Reading mutations in a minibinder against a SnoaL-like domain-containing protein

The target is a SnoaL-like domain-containing protein.

Target sequence: MSSSTGSVDAVTVAQLHQLYGRQSHLIDGGDAAGWAQTFTDDGEFHSPSYPEPVAGTDALIAFAERFHTRARAANEVHRHVITNVVIDEVRDGAATVRAYLQIVATSIGGDSRLVRMTTLTDRVVPVGDRWRIARRDIRRDDAA

Starting minibinder sequence: MTFEELPEMEKKEVRQAIYDPILDIFEARLQALDKEIEETGSEEAKKAFEEVTKTYRILFDLGYGPNGDDYDV

Folding the sequences together gives this model.
């Protein structure tokens, strides 16, 4: 595997950027199953916004469906904007990735608003010819 | 003391115990109506979706706040 002490392999960097780009288009487009497939089958989503982590494909699908339904009910378009992607380490076939995650909500006929500014820390693993997220930890900038 | 005045930990517990189960029922209804609209274009389903949405938004705002600040993905 590529060394974690120097530059990360360029192919790996490109693949992880594609993962995050696809992931945002999937959730923003209402493809909850596709979004859940960007996680491993036992993948976990941890956020201080929720009392329990969301774990496993079925729970991740339901979580993303709730997000999409809420956007539809609010007559809003939501965008998950992932930037500042850094691969901190590749060890034992897994990668540790940090990024910024912003959620922008746009009211139909109205303004766009930054509704959430967070950072994410992901453990990603290879599954077949793709990277999938085994665990995501969210940290909210407005959390105490 | 109102719900909005509760400490954040107590708000999370009330959301899970009271609001989330109710929201799940409404969300399932909205999802079924959305599928019917997509498949048939039913005007009755469109009207029902809009009417159910009004109640859903009120319930969600009571549990999570008016702009959905706790709604992360």
């Amino acid at each position: 595997m590529s060394s974690s002490t120097g530059s990360v392999d360029a192919v790996t960097v490109a693949q992880l950027h594609q993962l995050y780009g696809r992931q945002s288009h999937l959730i923003d487009g209402g493809d909850a199953a596709g979004w859940a497939q960007t996680f491993t089958d036992d993948g976990e989503f941890h956020s201080p916004s929720y009392p329990e982590p969301v774990a496993g494909t079925d729970a991740l699908i339901a979580f993303a469906e709730r997000f999409h339904t809420r956007a539809r009910a609010a007559n809003e378009v939501h965008r998950h904007v992932i930037t500042n992607v850094v691969i901190d380490e590749v060890r034992d076939g897994a990668a540790t990735v940090r990024a910024y995650l912003q959620i922008v909500a746009t009211s139909i006929g109205g303004d766009s608003r930054l509704v959430r500014m967070t950072t994410l820390t992901d453990r990603v693993v290879p599954v077949g010819d793709r990277w999938r997220i085994a665990r995501r930890d969210i940290r909210r900038d407005d959390a105490a | 003391m109102t719900f909005e005045e509760l400490p954040e930990m107590e708000k999370k517990e009330v959301r899970q115990a009271i609001y989330d189960p109710i929201l799940d029922i409404f969300e399932a209804r909205l999802q079924a109506l959305d599928k019917e609209i997509e498949e048939t274009g039913s005007e009755e389903a469109k009207k029902a979706f809009e009417e159910v949405t009004k109640t859903y938004r009120i319930l969600f705002d009571l549990g999570y706040g008016p702009n959905g600040d706790d709604y992360d993905v």

Every structure described here, and every gain, loss or neutral effect, is a computational estimate rather than a measurement.

Q: What is the net effect on binding when the starting minibinder, our first baseline, is given G68→E?

A: Essentially none is predicted. A flexible loop glycine becomes a negatively charged glutamate, but neither version can be placed reliably on the target, so there are no contacts to compare. The baseline keeps G68.

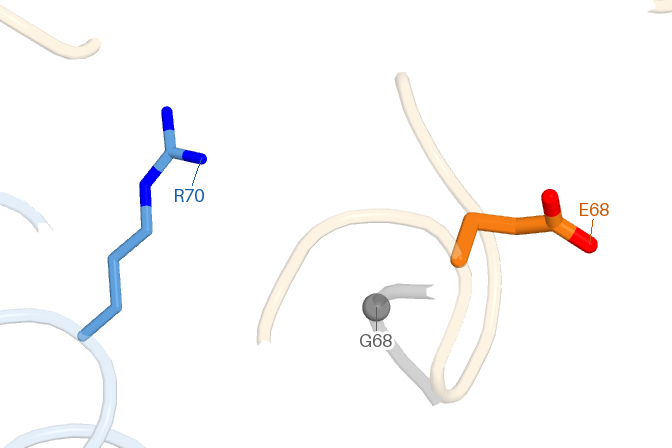
Binder mutation G68→E, with the old residue in gray, the new side chain in orange and target R70 in blue. In every panel, a dashed line is a polar contact in that particular model; some don't hold up in repeat predictions, and the text doesn't count them.

Q: Should we worry that Q16→I might wreck binding?

A: No, it seems to leave predicted binding alone. Trading a polar amide for a branched hydrocarbon in the binder's first helix still gives no dependable model of the complex. Q16 stays.

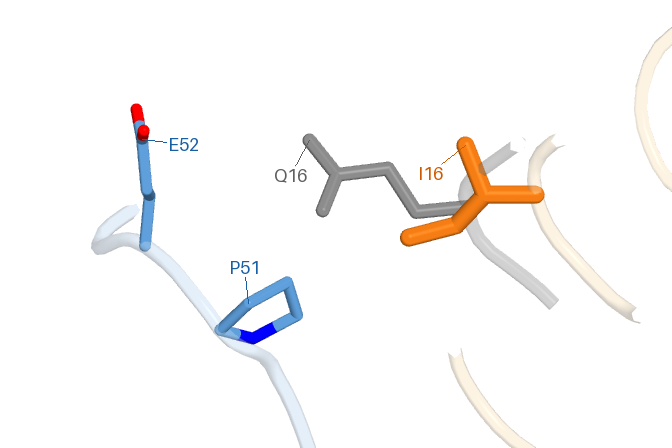
Binder mutation Q16→I, with target P51 and E52.

Q: Does E13→R compromise recognition of the target?

A: No, predicted recognition improves greatly. The binder now takes a well-defined position, with R13 in its first helix lying against target P51 and forming a salt bridge with target E52. The old glutamate would probably have repelled E52, whereas arginine offers the opposite charge and a long stem to rest on the proline ring. This variant becomes the baseline.

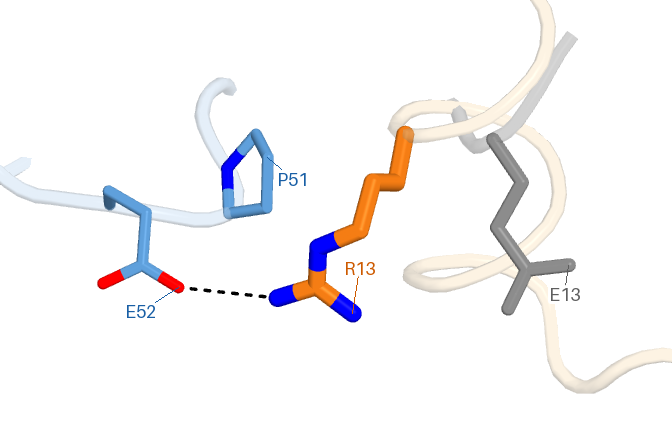
Binder mutation E13→R, with target P51 and E52.

Q: Good or bad for binding: D20→N + V73→I?

A: Good, by prediction. In the first helix, N20 replaces a salt bridge to target R66 with a hydrogen bond and keeps its backbone bond to that residue. At the end of the binder's tail, isoleucine still nestles against target W35, F63 and F67, picking up A64 while losing I27 and, in this model, a backbone hydrogen bond to H80. Elsewhere, binder K12 and D70 gain contacts with target S49, while Y64 and D69 lose bonds to target arginines.

The larger isoleucine may fill the aromatic patch better, but the two mutations arrive together and neither can take the credit alone. Both join the baseline.

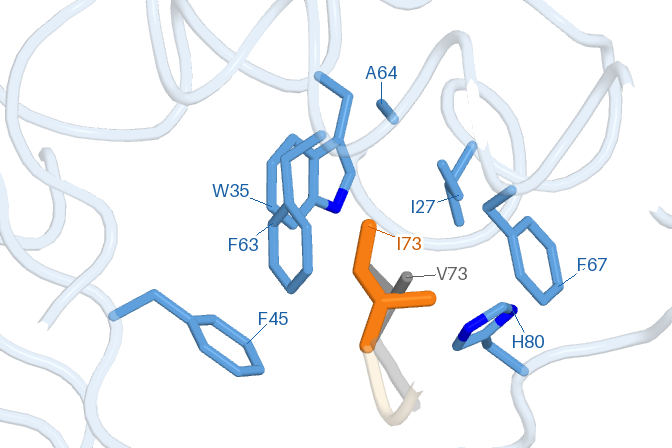
Binder mutation V73→I, with target I27, W35, F45, F63, A64, F67 and H80.

Q: What is the net effect of altering the baseline with L30→P + I73→V?

A: A large predicted loss in binding. In the baseline, L30 leans on target T69 and I73 occupies the aromatic patch, but the variant has no reliable placement. Proline is the likelier cause: it lacks the backbone hydrogen that the first helix needs, while V73 has already appeared in a well-defined complex. Neither mutation is kept.

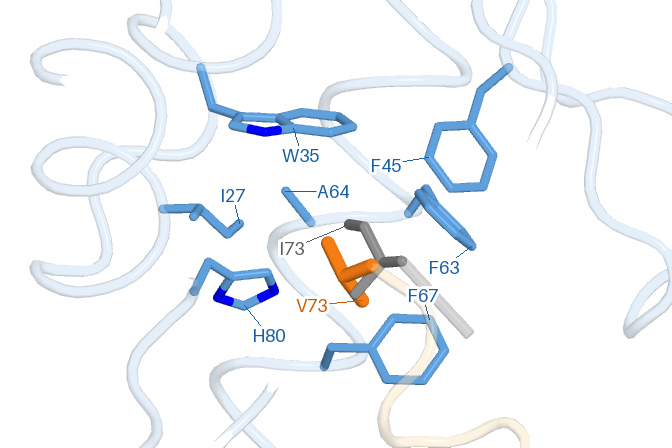
Binder mutation I73→V, with target I27, W35, F45, F63, A64, F67 and H80.

Q: Is there reason to fear that Y71→F will spoil binding?

A: No, predicted binding is about the same. Removing the hydroxyl costs this tail residue its hydrogen bond to the backbone of target F63, but the ring still sits against target F63, R66 and F67. Its own backbone now bonds to target R116, and binder Y64 gains a hydrogen bond to target R66. The hydroxyl appears dispensable, though with no clear gain the baseline retains Y71.

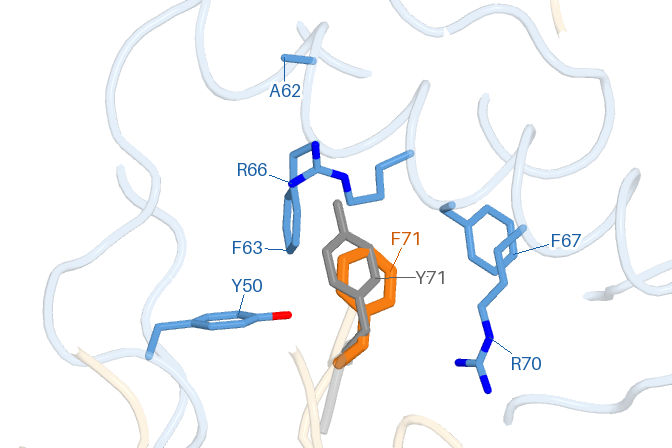
Binder mutation Y71→F, with target Y50, A62, F63, R66, F67 and R70.

Q: Does L23→D + Y56→M compromise recognition?

A: Yes, predicted recognition suffers severely. L23 in the first helix had rested on target R66, and Y56 in the second had covered target T69, R70 and A73. Now the complex cannot be modelled with confidence. Aspartate might seem a natural partner for arginine, but it cannot replace leucine's nonpolar surface, and methionine lacks tyrosine's broad ring. Either change could be responsible, and both are dropped.

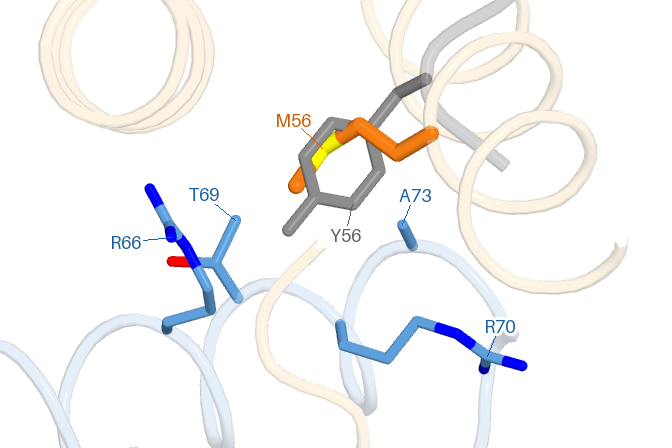
Binder mutation Y56→M, with the variant laid onto the earlier design's pose beside target R66, T69, R70 and A73.

Q: Is L30→A good or bad for binding?

A: Bad, according to the prediction. The binder shifts, and the small alanine meets target A73 where leucine had met T69. Binder N20 and E27 gain bonds to target R70, but M9 loses its packing against target Y50 and P51, as does K12 against target S49. Leucine's bulk may help seat the first helix so that its far end reaches that target loop. L30 stays.

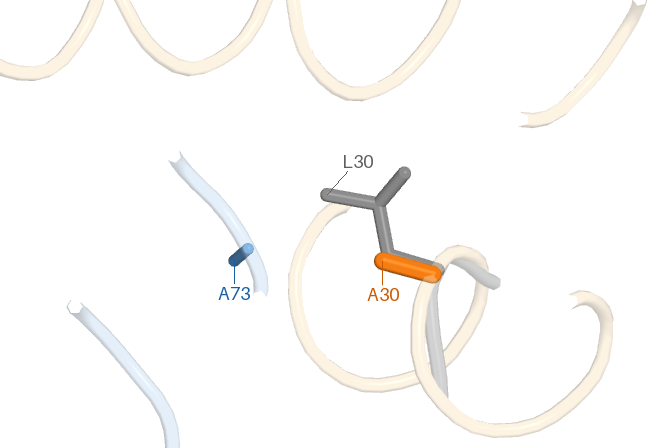
Binder mutation L30→A, with the old binder laid onto the new pose beside target A73.

Q: What net effect does T53→S have on binding?

A: A predicted gain. Both side chains touch target A73 from the binder's second helix, and elsewhere binder D34 stops packing against target R72. These contacts do not explain the improvement. One possibility is that unbranched serine fits more easily where the helices come close. S53 enters the baseline.

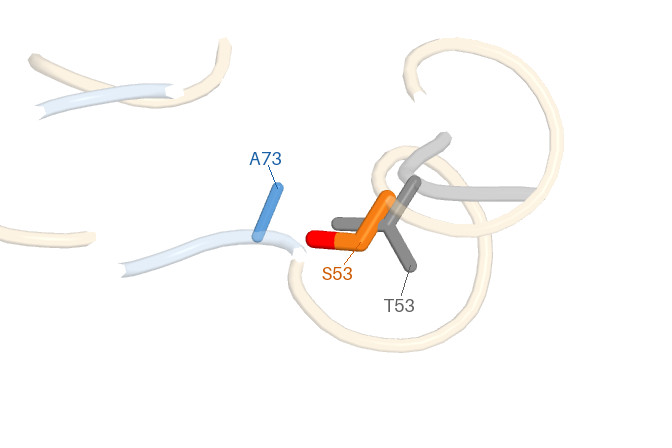
Binder mutation T53→S, with target A73.

Q: Should we be concerned about Y56→E + D69→Q?

A: Yes, binding is predicted to worsen sharply, and the binder no longer has a trustworthy position on the target. Glutamate removes the ring that lay across target T69, R70 and A73. In the tail, D69 had made backbone hydrogen bonds to target R116 and R140, plus a salt bridge to R116 that neutral glutamine cannot form. Lost packing and lost charge may both matter, but this variant cannot separate them. The baseline is unchanged.

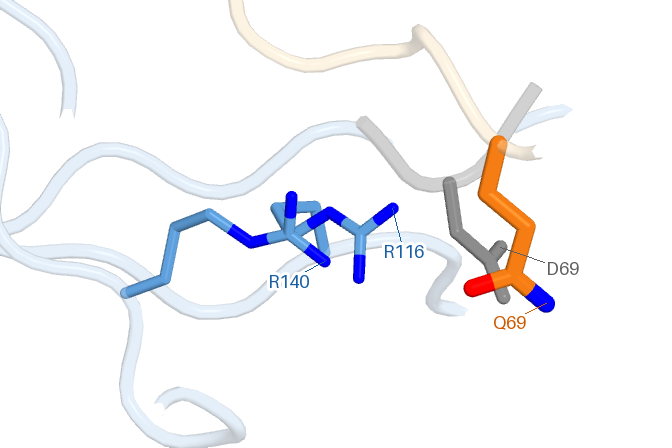
Binder mutation D69→Q, with target R116 and R140.

Q: Is recognition of the target compromised by N20→F + Y71→F?

A: No, modelled recognition is essentially unaffected. F20 only grazes target R66, giving up asparagine's hydrogen bonds, and F71 keeps the ring contacts without the bond to target F63. Binder Y64 now engages target R66, which may compensate, while Q16 trades a hydrogen bond to target S49 for packing against P51. The bonds made by N20 therefore seem replaceable. Neither mutation is carried forward.

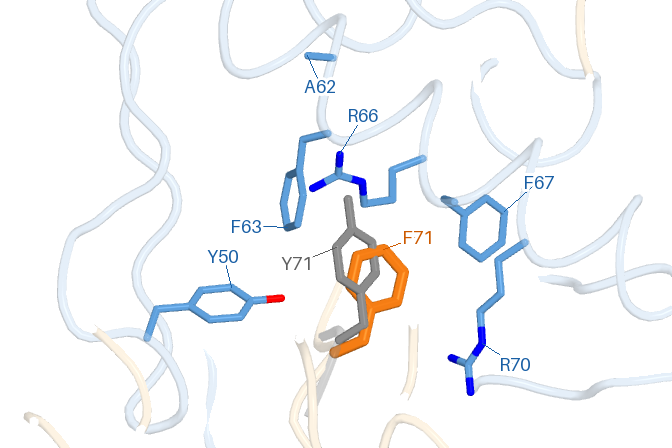
Binder mutation Y71→F, with target Y50, A62, F63, R66, F67 and R70.

Q: Good or bad for binding: R57→W?

A: Very bad, by prediction. Locally, little looks amiss: tryptophan keeps the second helix's contacts with target A73 and A74 and adds a hydrogen bond to the A73 backbone. Farther away, binder K12 loses its packing against target S49, D72 loses its hydrogen bond to target S47, and a salt bridge with target R140 passes from binder D70 to D69. The bulky ring or the missing charge may disturb the overall fit, though the contacts hardly account for so large a drop. R57 stays.

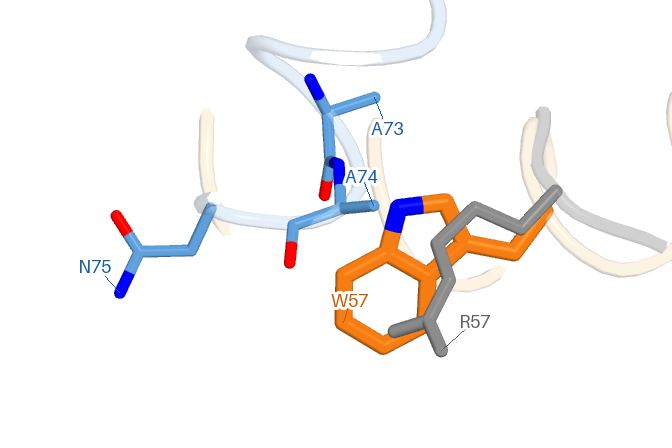
Binder mutation R57→W, with target A73, A74 and N75.

Q: On balance, what happens to binding with F49→I?

A: It is predicted to weaken. Phenylalanine reaches from the second helix to target R72 and A73, whereas the shorter isoleucine only brushes R72. Binder L30 and Q31 also lose hold of target T69, and I73 loses a backbone hydrogen bond to target H80 that the current baseline makes. The ring probably supports this end of the interface, and the baseline keeps it.

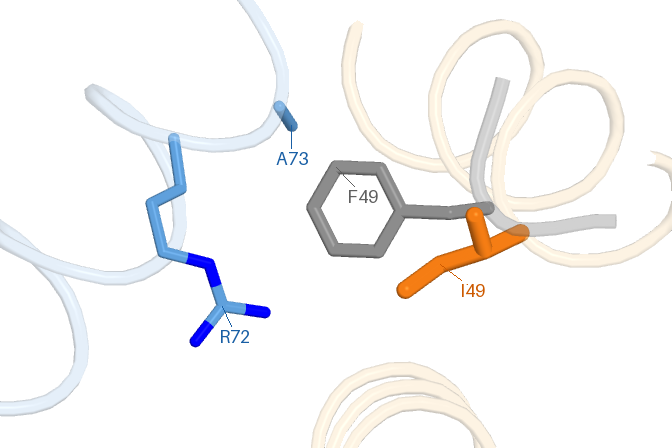
Binder mutation F49→I, with target R72 and A73.

Q: Should we worry that E27→Y + F60→W might damage binding?

A: Yes, binding is expected to be far worse. In the first helix, Y27 keeps target T69 and reaches E65, but abandons the salt bridge and packing with R66. In the second, W60 keeps target R70 but exchanges R66 for F67. Binder N20 loses its hydrogen bonds to R66 too. Withdrawing so much from that target arginine is a plausible cause, although neither mutation is tested alone. Both are discarded.

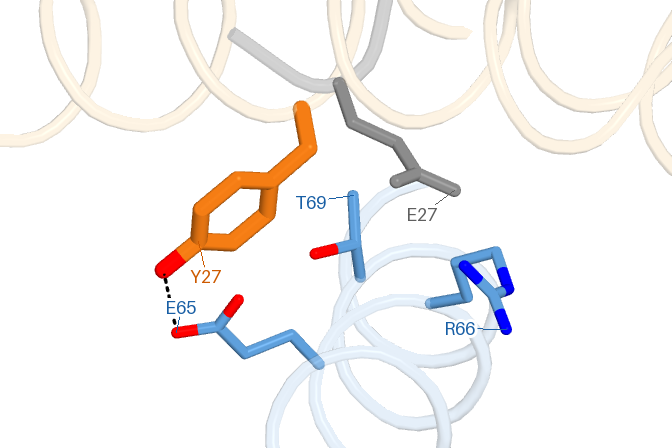
Binder mutation E27→Y, with target E65, R66 and T69.

Q: Does L23→E + E27→D impair recognition?

A: Yes, predicted recognition falls steeply, leaving no dependable placement. L23 and E27 had both lain against target R66, with E27 also pairing with its charge and touching target T69. The variant puts a charge in place of leucine and shortens the existing acid. Both variants with an acid at position 23 fare badly, suggesting that it needs a nonpolar side chain, but each carries a second mutation. The baseline stands.

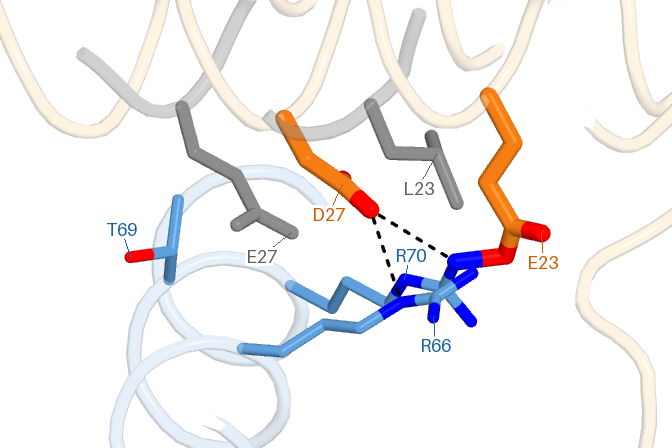
Binder mutations L23→E + E27→D, with target R66, T69 and R70.

Q: Is K12→R + Y71→F good or bad for binding?

A: Neither, as modelled. In the first helix, R12 touches target S49 as lysine did, and its hydrogen bond moves from the backbone of target P48 to that of S49. F71 again preserves the ring packing, losing the bond to target F63 and adding a backbone bond to target R116. Binder Y64 gains contact with target R66, while binder M9, Q16 and D70 give up contacts. These conservative changes appear to even out, and neither is kept.

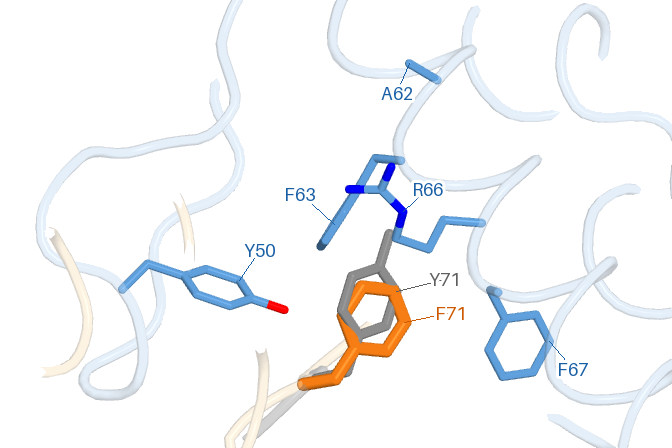
Binder mutation Y71→F, with target Y50, A62, F63, R66 and F67.

The best design in the series carries E13→R + D20→N + T53→S + V73→I. It is predicted to bind far better than the start, and its interface is modelled with confidence.

Final sequence: MTFEELPEMEKKRVRQAIYNPILDIFEARLQALDKEIEETGSEEAKKAFEEVSKTYRILFDLGYGPNGDDYDI

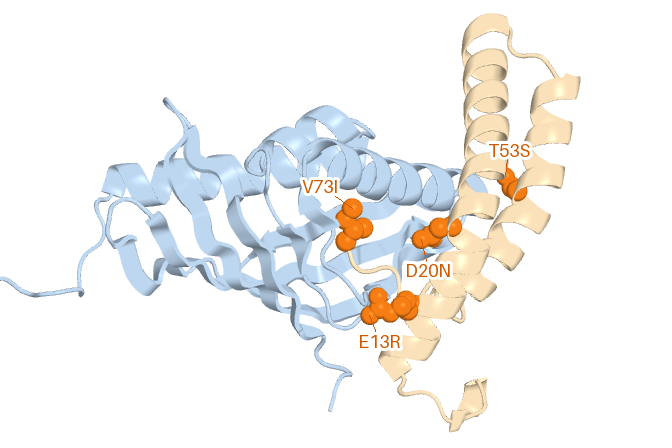
The whole final complex, with the target in pale blue, the binder in pale orange and the side chains that differ from the start as orange spheres.

For this target, the predictions favor a first helix that brings a long, positive side chain at position 13 to target P51 and E52, the clearest gain from a single mutation. Farther along, they favor leucine's bulk at position 30 against target T69. Target R66 appears to want both nonpolar cover and an acidic partner, supplied by binder L23, F60 and E27, though that evidence comes from paired mutations. On the second helix, the preferred face has aromatic F49 and Y56, a small serine at 53 and arginine at 57, all gathered around target A73.

In the tail, the favored design sets acidic D69, D70 and D72 against target R116 and R140, an aromatic ring at 71 against target F63 and F67, and hydrophobic I73 against target W35, F63 and F67. Positions 12 and 20 tolerate the substitutions tried, and position 71 accepts tyrosine or phenylalanine. The predictions argue against glutamate at 13, alanine at 30, isoleucine at 49 and tryptophan at 57. With less certainty about the individual cause, they also discourage proline in the first helix, an acid at 23, loss of the ring at 56 and changes that pull several partners away from target R66.